# Antibody mutations at a helix-and-tail site on an acyl-CoA thioesterase

This site on a YbgC/FadM family acyl-CoA thioesterase from Polyangiaceae posed a problem of mixed chemistry. Its helices, loops and C-terminal tail placed nonpolar groups among charges of both signs, and charges are costly to remove from water. Every effect on binding described here came from calculations on modelled structures, with nothing measured experimentally.

Target sequence: MAAPDQKQPPPAHLTSRMTLSVRFCETDLMGIVHHANYLTYFEAGRVDWLHRRGISYEKWVEMGIHLPVVEAKLRYRKAARFDETLVVETTCAEVSRVTVRFSYRIVRGADVICEGETLLACVGNELAPKRLPPEIAAVFRSPETV

Starting antibody Fv: VH: QVQLQESGPGLVKPSETLSLTCTVSGFSIRDYLLHWVRQAPGKGLEWLGVINYKGMTLYNTPFTSRLTISVDTSKNQFSLKLSSVTAADTAVYYCARQYLNAFDHWGQGTLVTVSS VL: EIVLTQSPDFQSVTPKEKVTITCRASQSVDVFLHWYQQKPDQSPKLLIKHASILQSGIPSRFSGSGSGTDFTLTINSLEAEDAATYYCQQSESLLLTFGQGTKLEIK

The two are predicted to dock like this:
């Protein structure tokens, strides 16, 4: 019986960090960030990750390359409140011929607030699976430039 | 069609500031990383630094105290200022566009001579 | 800082020959190595990206290979117009670097 695969941490150069402040509209009546808003923080981190590598999502859409999220997983560790400063640590964990997996850690100083993953599928304009062109796939394994 | 064009004074006195602008057409600077590279006469290529459309920069180590790269998205331009120049800064200066990790388009280059 | 060392510095070549230029990195750059051609008084031109991917519009006589630290640019059946200086460049590090260049001249 084979042992389950152990996750190795992704190389550090595949991680980018983005700072944000929690806006009032993102909190609920308890004064904490609504659980759904962490997905918007993941998206902001993913967009920042791409921008630091010189990637415009709009440009890829013009080329007929779309990356919809098809799975998301979140674990809520601690609450975050209005006007707190958070860092979204976004990592490209895996790239296949047709998918990209991002992982996320949201931290407040030393505290881990939320962790998660998104799986994105590469599809064309007709929403059928499309292979990532090799030169684009290589970018998902490249370091940030800024 | 994609074009980058460097402009600015070709002669700069020692200790003054070298200032260049790159004007781009055929693409939006919002979609790419933008670089400055120089080449001293008869020498190889030297990377100076990079900027994105939000103004985030990274400079090559020898230039961190003298180099400023800035961007004006409304004009589709980015610029370079290099302070306290010496004769060692005489070079052809290129702007270049990065797409998918490589410099796929370059300006024609402009020679800047540092001379008394 | 990642140092790229090209070999040879200079080579005098005959048309129709196969030409090989090497680039060695001081540490692994994975596949994030690119090749440029610069003719006299012209700006550099991208030939090869990610070690082996030919840029659109570049003749098929050019090819690249390698990963990690050892990379090769090959020109199969050299043409007179290929006389130029060739540079490798890495984008693995935040601080981008170029090789020192390899000048090809026609005999």
């Amino acid at each position: 019986m084979a042992a389950p695969d152990q996750k190795q941490p992704p190389p550090a150069h595949l991680t980018s960090r983005m700072t944000l402040s929690v806006r009032f509209c993102e909190t609920d009546l308890m004064g904490i960030v609504h659980h759904a808003n962490y997905l918007t923080y993941f998206e902001a981190g993913r967009v920042d990750w791409l921008h630091r590598r010189g990637i415009s999502y709009e440009k890829w859409v013009e080329m007929g390359i779309h990356l919809p999220v098809v799975e998301a997983k979140l674990r809520y560790r601690k609450a975050a409140r209005f006007d707190e400063t958070l860092v979204v640590e976004t990592t490209c964990a895996e790239v296949s011929r047709v998918t990209v997996r991002f992982s996320y850690r949201i931290v407040r100083g030393a505290d881990v607030i939320c962790e998660g993953e998104t799986l994105l599928a590469c599809v064309g304009n007709e929403l059928a699976p499309k292979r990532l062109p090799p030169e684009i796939a290589a970018v998902f394994r490249s370091p940030e430039t800024v | 069609q994609v074009q980058l064009q460097e402009s600015g004074p070709g002669l700069v006195k020692p200790s003054e500031t070298l200032s260049l602008t790159c004007t781009v057409s055929g693409f939006s600077i919002r979609d790419y990383l933008l670089h400055w590279v120089r080449q001293a006469p008869g020498k190889g290529l030297e990377w100076l630094g990079v900027i994105n459309y939000k103004g985030m920069t990274l400079y090559n180590t020898p230039f961190t105290s003298r180099l400023t790269i800035s961007v004006d998205t409304s004009k589709n331009q980015f610029s370079l200022k290099l302070s306290s120049v010496t004769a060692a800064d005489t070079a052809v200066y290129y702007c270049a566009r990065q797409y998918l990790n490589a410099f796929d388009h370059w300006g024609q280059g402009t020679l800047v001579t540092v001379s008394s | 800082e990642i140092v790229l060392t090209q070999s040879p510095d200079f080579q005098s070549v005959t048309p129709k020959e196969k030409v090989t230029i090497t680039c060695r990195a001081s540490q692994s750059v994975d596949v994030f190595l690119h090749w440029y051609q610069q003719k006299p008084d012209q700006s550099p031109k991208l030939l090869i990206k990610h070690a082996s991917i030919l840029q659109s519009g570049i003749p098929s006589r050019f090819s690249g290979s390698g990963s990690g630290t050892d990379f090769t640019l090959t020109i199969n059946s050299l043409e007179a117009e290929d006389a130029a200086t060739y540079y490798c460049q890495q984008s693995e590090s935040l601080l981008l670097t170029f090789g020192q260049g390899t000048k090809l001249e026609i005999k």

HC and LC denote the antibody's heavy and light chains, and numbering is sequential along each chain. Each step mutated the best design so far, the incumbent, and was compared with it.

## Light-chain contacts

Step 1 made LC E92Y in CDR-L3, where glutamate had grazed target H13 and P143. The mutation was predicted to strengthen binding and was kept. Tyrosine packed against both residues, suggesting that their rings suited a broad, uncharged neighbour better than a carboxylate.

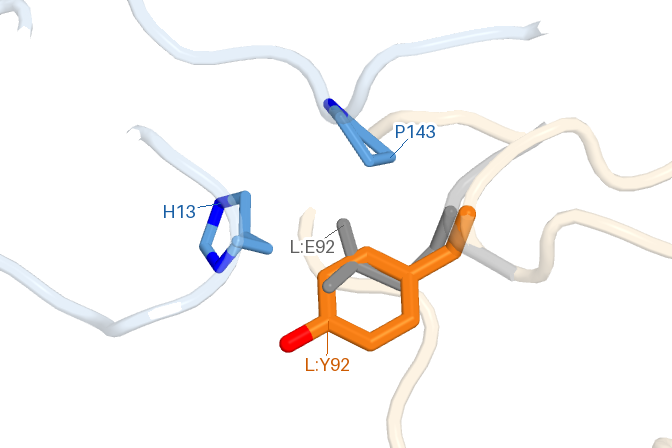
LC E92Y is shown with the old side chain in gray, the new in orange, and target H13 and P143 in blue. Throughout, dashed lines are the polar contacts of just the one model drawn; the text follows the consensus of the predictions, so the two can differ.

Step 2, LC H50F, replaced a CDR-L2 histidine resting against target E135 and A138. It was predicted to weaken binding greatly and was discarded. No reliable complex emerged, but phenylalanine's lack of polar ring atoms may have mattered beside the target glutamate.

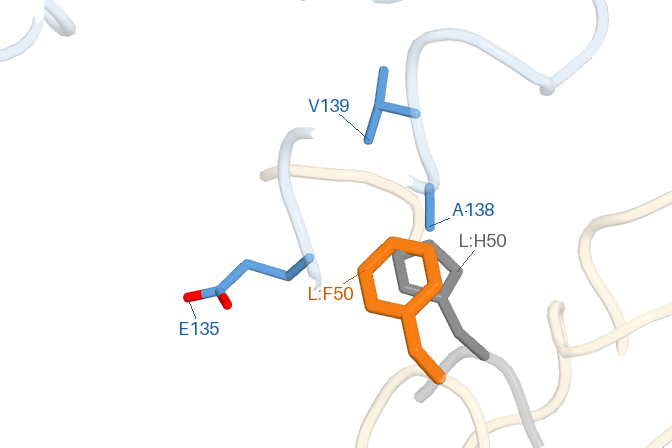
LC H50F is shown with target E135, A138 and V139.

## Heavy-chain contacts around target H51 and G54

Step 3 introduced HC Y53K in CDR-H2, where tyrosine lightly touched target H51. Binding was predicted to weaken, and the incumbent stood. Lysine made the same marginal contact, so the contacts left the loss unexplained.

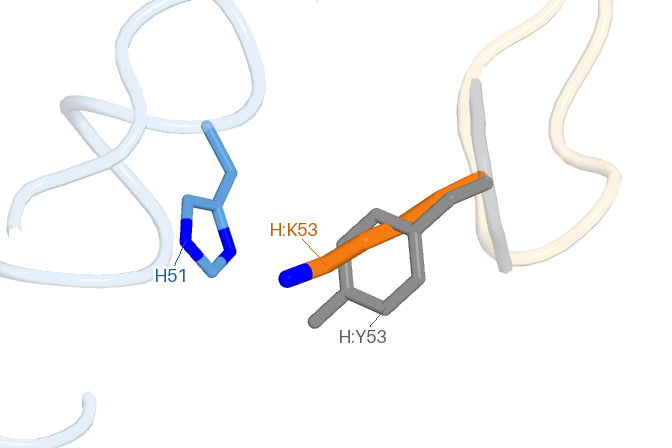
HC Y53K appears beside target H51.

Step 4, HC L33T, changed a CDR-H1 leucine lying against target G54, T145 and V146. It was predicted to weaken binding and was dropped. Threonine only skimmed those residues, probably being too short and polar to fill the space. Elsewhere, HC L100 lost target I136, although HC N52 and M56 gained packing with target V146, and HC Y99 with target K59.

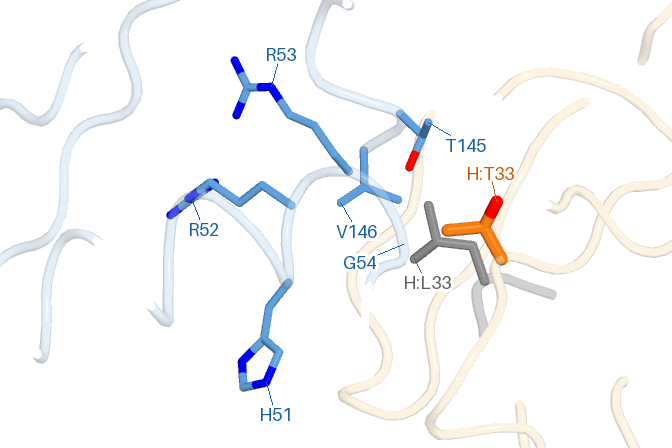
HC L33T is drawn with target residues including G54, T145 and V146.

Step 5, HC L33N + LC K49N, replaced the same leucine and a framework lysine salt-bridged to target E135. The pair was predicted to weaken binding severely and was rejected. The antibody could not be placed with confidence. Lost nonpolar packing and lost charge pairing were both plausible causes, but could not be separated.

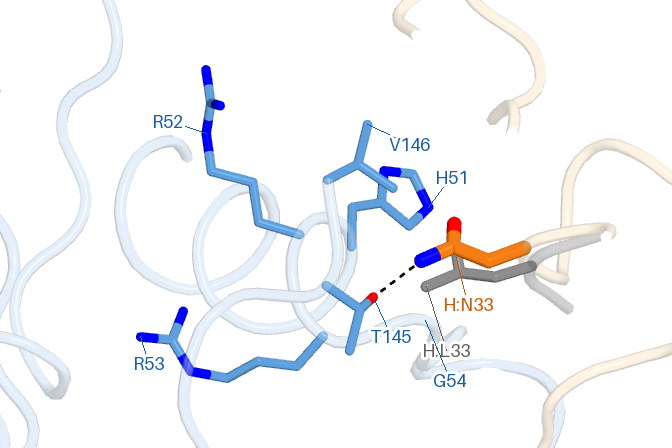
HC L33N is drawn with target residues including G54, T145 and V146.

## Contacts near target R52, E144 and P134

Step 6 combined HC M56E + LC L94R. The CDR-H2 methionine had brushed target R52 and V146, while the CDR-L3 leucine lay against target E144 and T145. This variant was predicted to strengthen binding greatly and became the incumbent. HC E56 formed a salt bridge with target R52, and LC R94 formed one with target E144 while packing against V146. Another appeared between HC K54 and target D48. Complementary charge probably drove the gain, though neither mutation was tested alone.

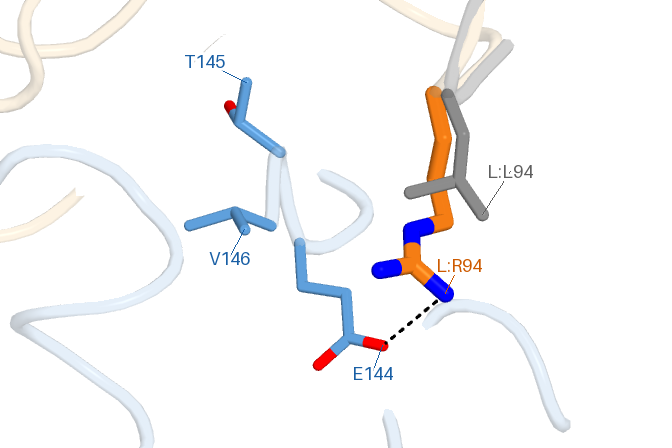
LC L94R is shown with target E144, T145 and V146.

Step 7 made LC I53L in CDR-L2, where isoleucine contacted target P134 and E135. Predicted binding was essentially unchanged, and isoleucine stayed. Leucine met the same partners, suggesting that either branching pattern fitted.

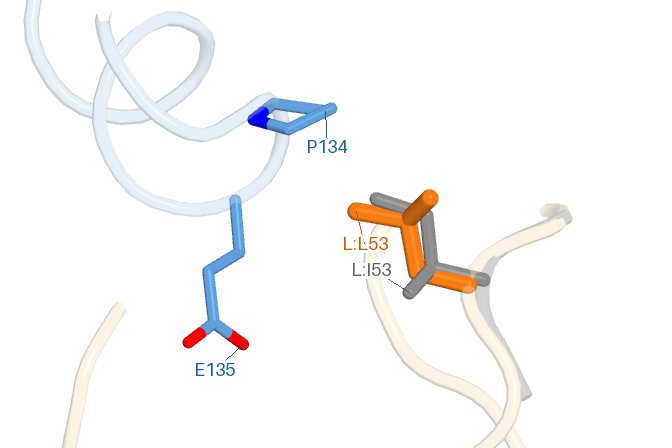
LC I53L appears beside target P134 and E135.

## CDR-H3 and CDR-H1

Step 8 introduced HC L100P+N101T in CDR-H3. Leucine had packed against target E135 and V139 and shared a backbone hydrogen bond with G54, while asparagine hydrogen-bonded to target S142. The pair was predicted to weaken binding and was set aside. Proline kept the packing but lost the backbone bond, plausibly because it lacks an amide hydrogen, and threonine scarcely reached S142. The bond from HC Q98 to target T145 also disappeared. Either mutation could have been responsible.

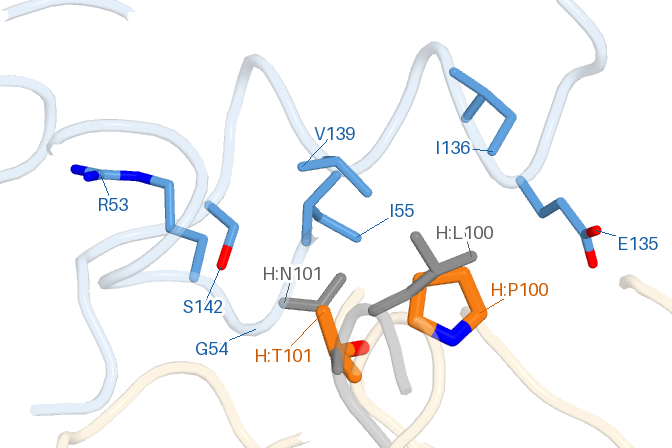
HC L100P+N101T is shown with target residues including G54, E135, V139 and S142.

Step 9, HC Y32H+L100P, changed that leucine alongside a CDR-H1 tyrosine that grazed target K59. Binding was predicted to weaken, leaving the incumbent in place. Histidine made only faint contact with target G54 and K59, and proline again lost the backbone bond. The links from HC Q98 to target T145 and HC E56 to target R52 also broke. Proline was the common suspect in both steps, although never isolated.

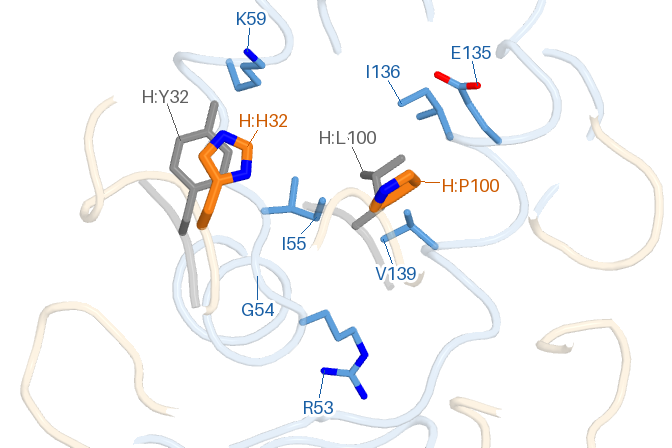
HC Y32H+L100P is shown with target residues including G54, K59, E135 and V139.

Step 10, HC D31T, replaced a CDR-H1 aspartate that hydrogen-bonded to target S56 but sat near the like charge of E58. Binding was predicted to stay about level, and aspartate was retained. Threonine lightly touched target I55, S56 and E58, while HC Y32 took over bonding to S56. That exchange, with relief of the acidic repulsion, may have offset the loss.

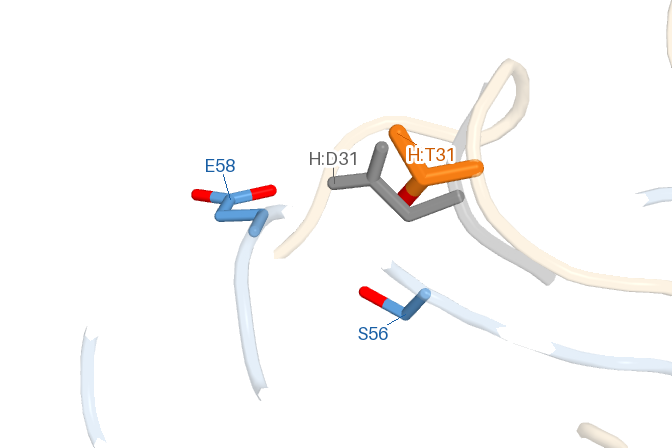
HC D31T appears with target S56 and E58.

Step 11, HC L33Y+L100K, altered two leucines, the first against target G54, T145 and V146, the second against target E135 and V139. It was predicted to weaken binding sharply and was not kept. No dependable pose was available to interpret. Tyrosine may have crowded the target, or lysine may have brought charge into nonpolar surroundings.

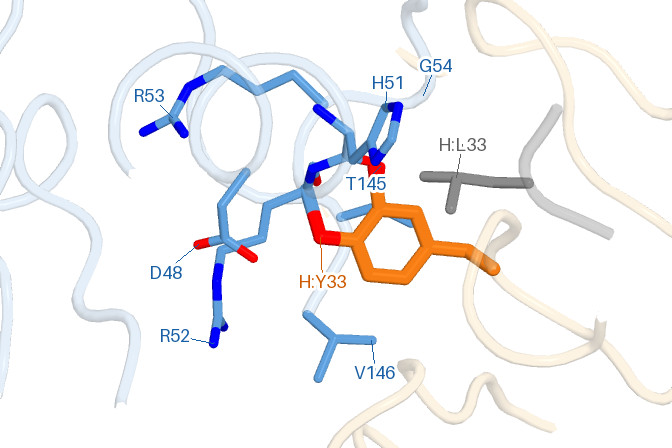
HC L33Y is drawn with target residues including R53, G54, T145 and V146.

## CDR-H3 and the interface rim

Step 12 combined HC Y99W + LC Y92L. The HC tyrosine had skimmed target G54, K59, W60 and M63, and the LC tyrosine had rested on target H13 and P143. The pair was predicted to strengthen binding and was carried forward. Tryptophan packed against target I55, K59 and W60, whereas leucine held its partners only loosely. The larger indole ring was the likelier source of the gain, though this was not isolated. The HC K54 bridge to target D48 was lost.

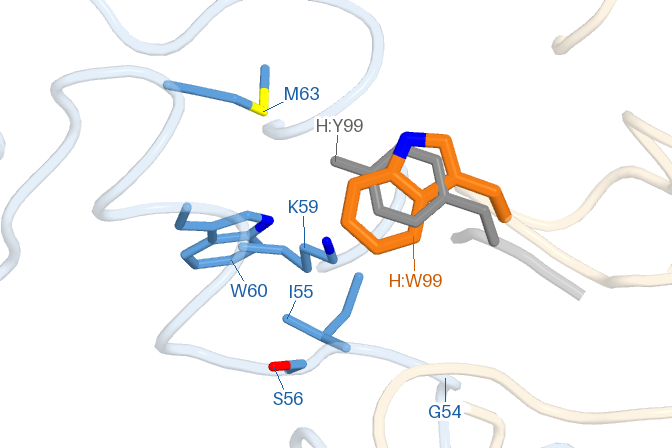
HC Y99W is shown with target residues including I55, K59, W60 and M63.

Step 13, HC W99S+L100R, replaced that tryptophan and the adjacent leucine, which now contacted target E135, I136 and V139. The mutations were predicted to weaken binding, and the incumbent remained. Serine found no lasting partner, while arginine touched target M63 and V139 and formed a salt bridge with E135. This bridge, and another between LC D30 and target R141, apparently did not repay the lost packing.

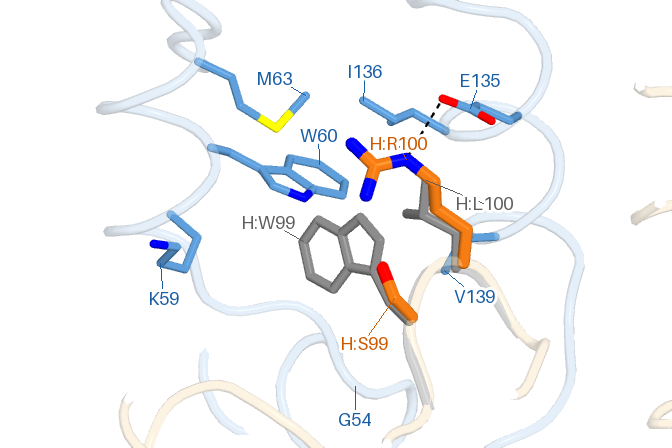
HC W99S+L100R is shown with target residues including K59, W60, M63, E135 and V139.

Step 14 made HC Y53G + LC L92E, where tyrosine had brushed target H51 and leucine had brushed target H13 and P143. Binding was predicted to weaken, and neither mutation was adopted. Glycine made no persistent contact, and glutamate grazed only P143. The result agreed with steps 1 and 3, so both mutations may have contributed.

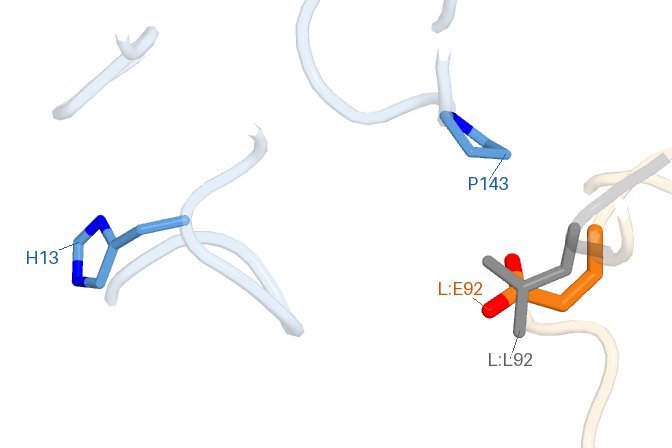
LC L92E appears with target H13 and P143.

## The whole interface

The best design came from step 12 and differed from the start by HC M56E+Y99W and LC E92L+L94R. Its interface was modelled confidently, and it was predicted to bind far more strongly than the starting antibody.

Final antibody Fv: VH: QVQLQESGPGLVKPSETLSLTCTVSGFSIRDYLLHWVRQAPGKGLEWLGVINYKGETLYNTPFTSRLTISVDTSKNQFSLKLSSVTAADTAVYYCARQWLNAFDHWGQGTLVTVSS VL: EIVLTQSPDFQSVTPKEKVTITCRASQSVDVFLHWYQQKPDQSPKLLIKHASILQSGIPSRFSGSGSGTDFTLTINSLEAEDAATYYCQQSLSRLLTFGQGTKLEIK

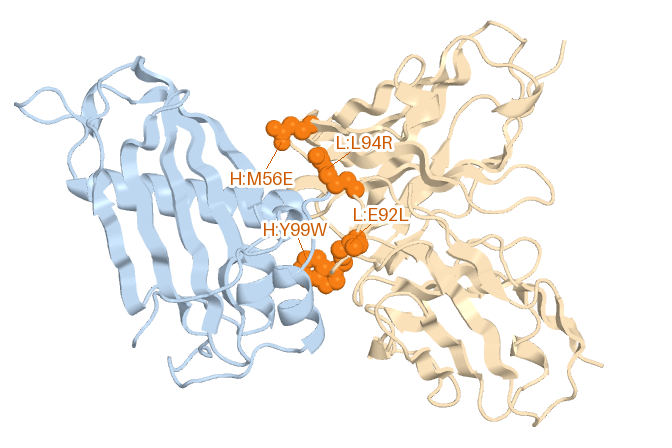
The final complex is shown with the target in pale blue, the antibody in pale orange, and side chains differing from the start as orange spheres.

The predictions favored nonpolar packing supported by matched charges. Leucine suited HC 33 against target G54 and T145, and HC 100 against target I136 and V139, while a large aromatic at HC 99 covered target I55, K59 and W60. An acid at HC 56 and a base at LC 94, facing target R52 and E144, together gave the largest predicted gain. The favored design also kept LC K49 and H50 beside target E135, and hydrogen bonds from HC Q98 and N101 to the target's tail.

At the rim, the predictions preferred tyrosine at HC 53 and an uncharged residue at LC 92, and tolerated LC I53L and HC D31T. They disfavored phenylalanine at LC 50 and threonine at HC 33. On the evidence of paired mutations only, they also argued against asparagine or tyrosine at HC 33, serine at HC 99, and proline or a positive charge at HC 100.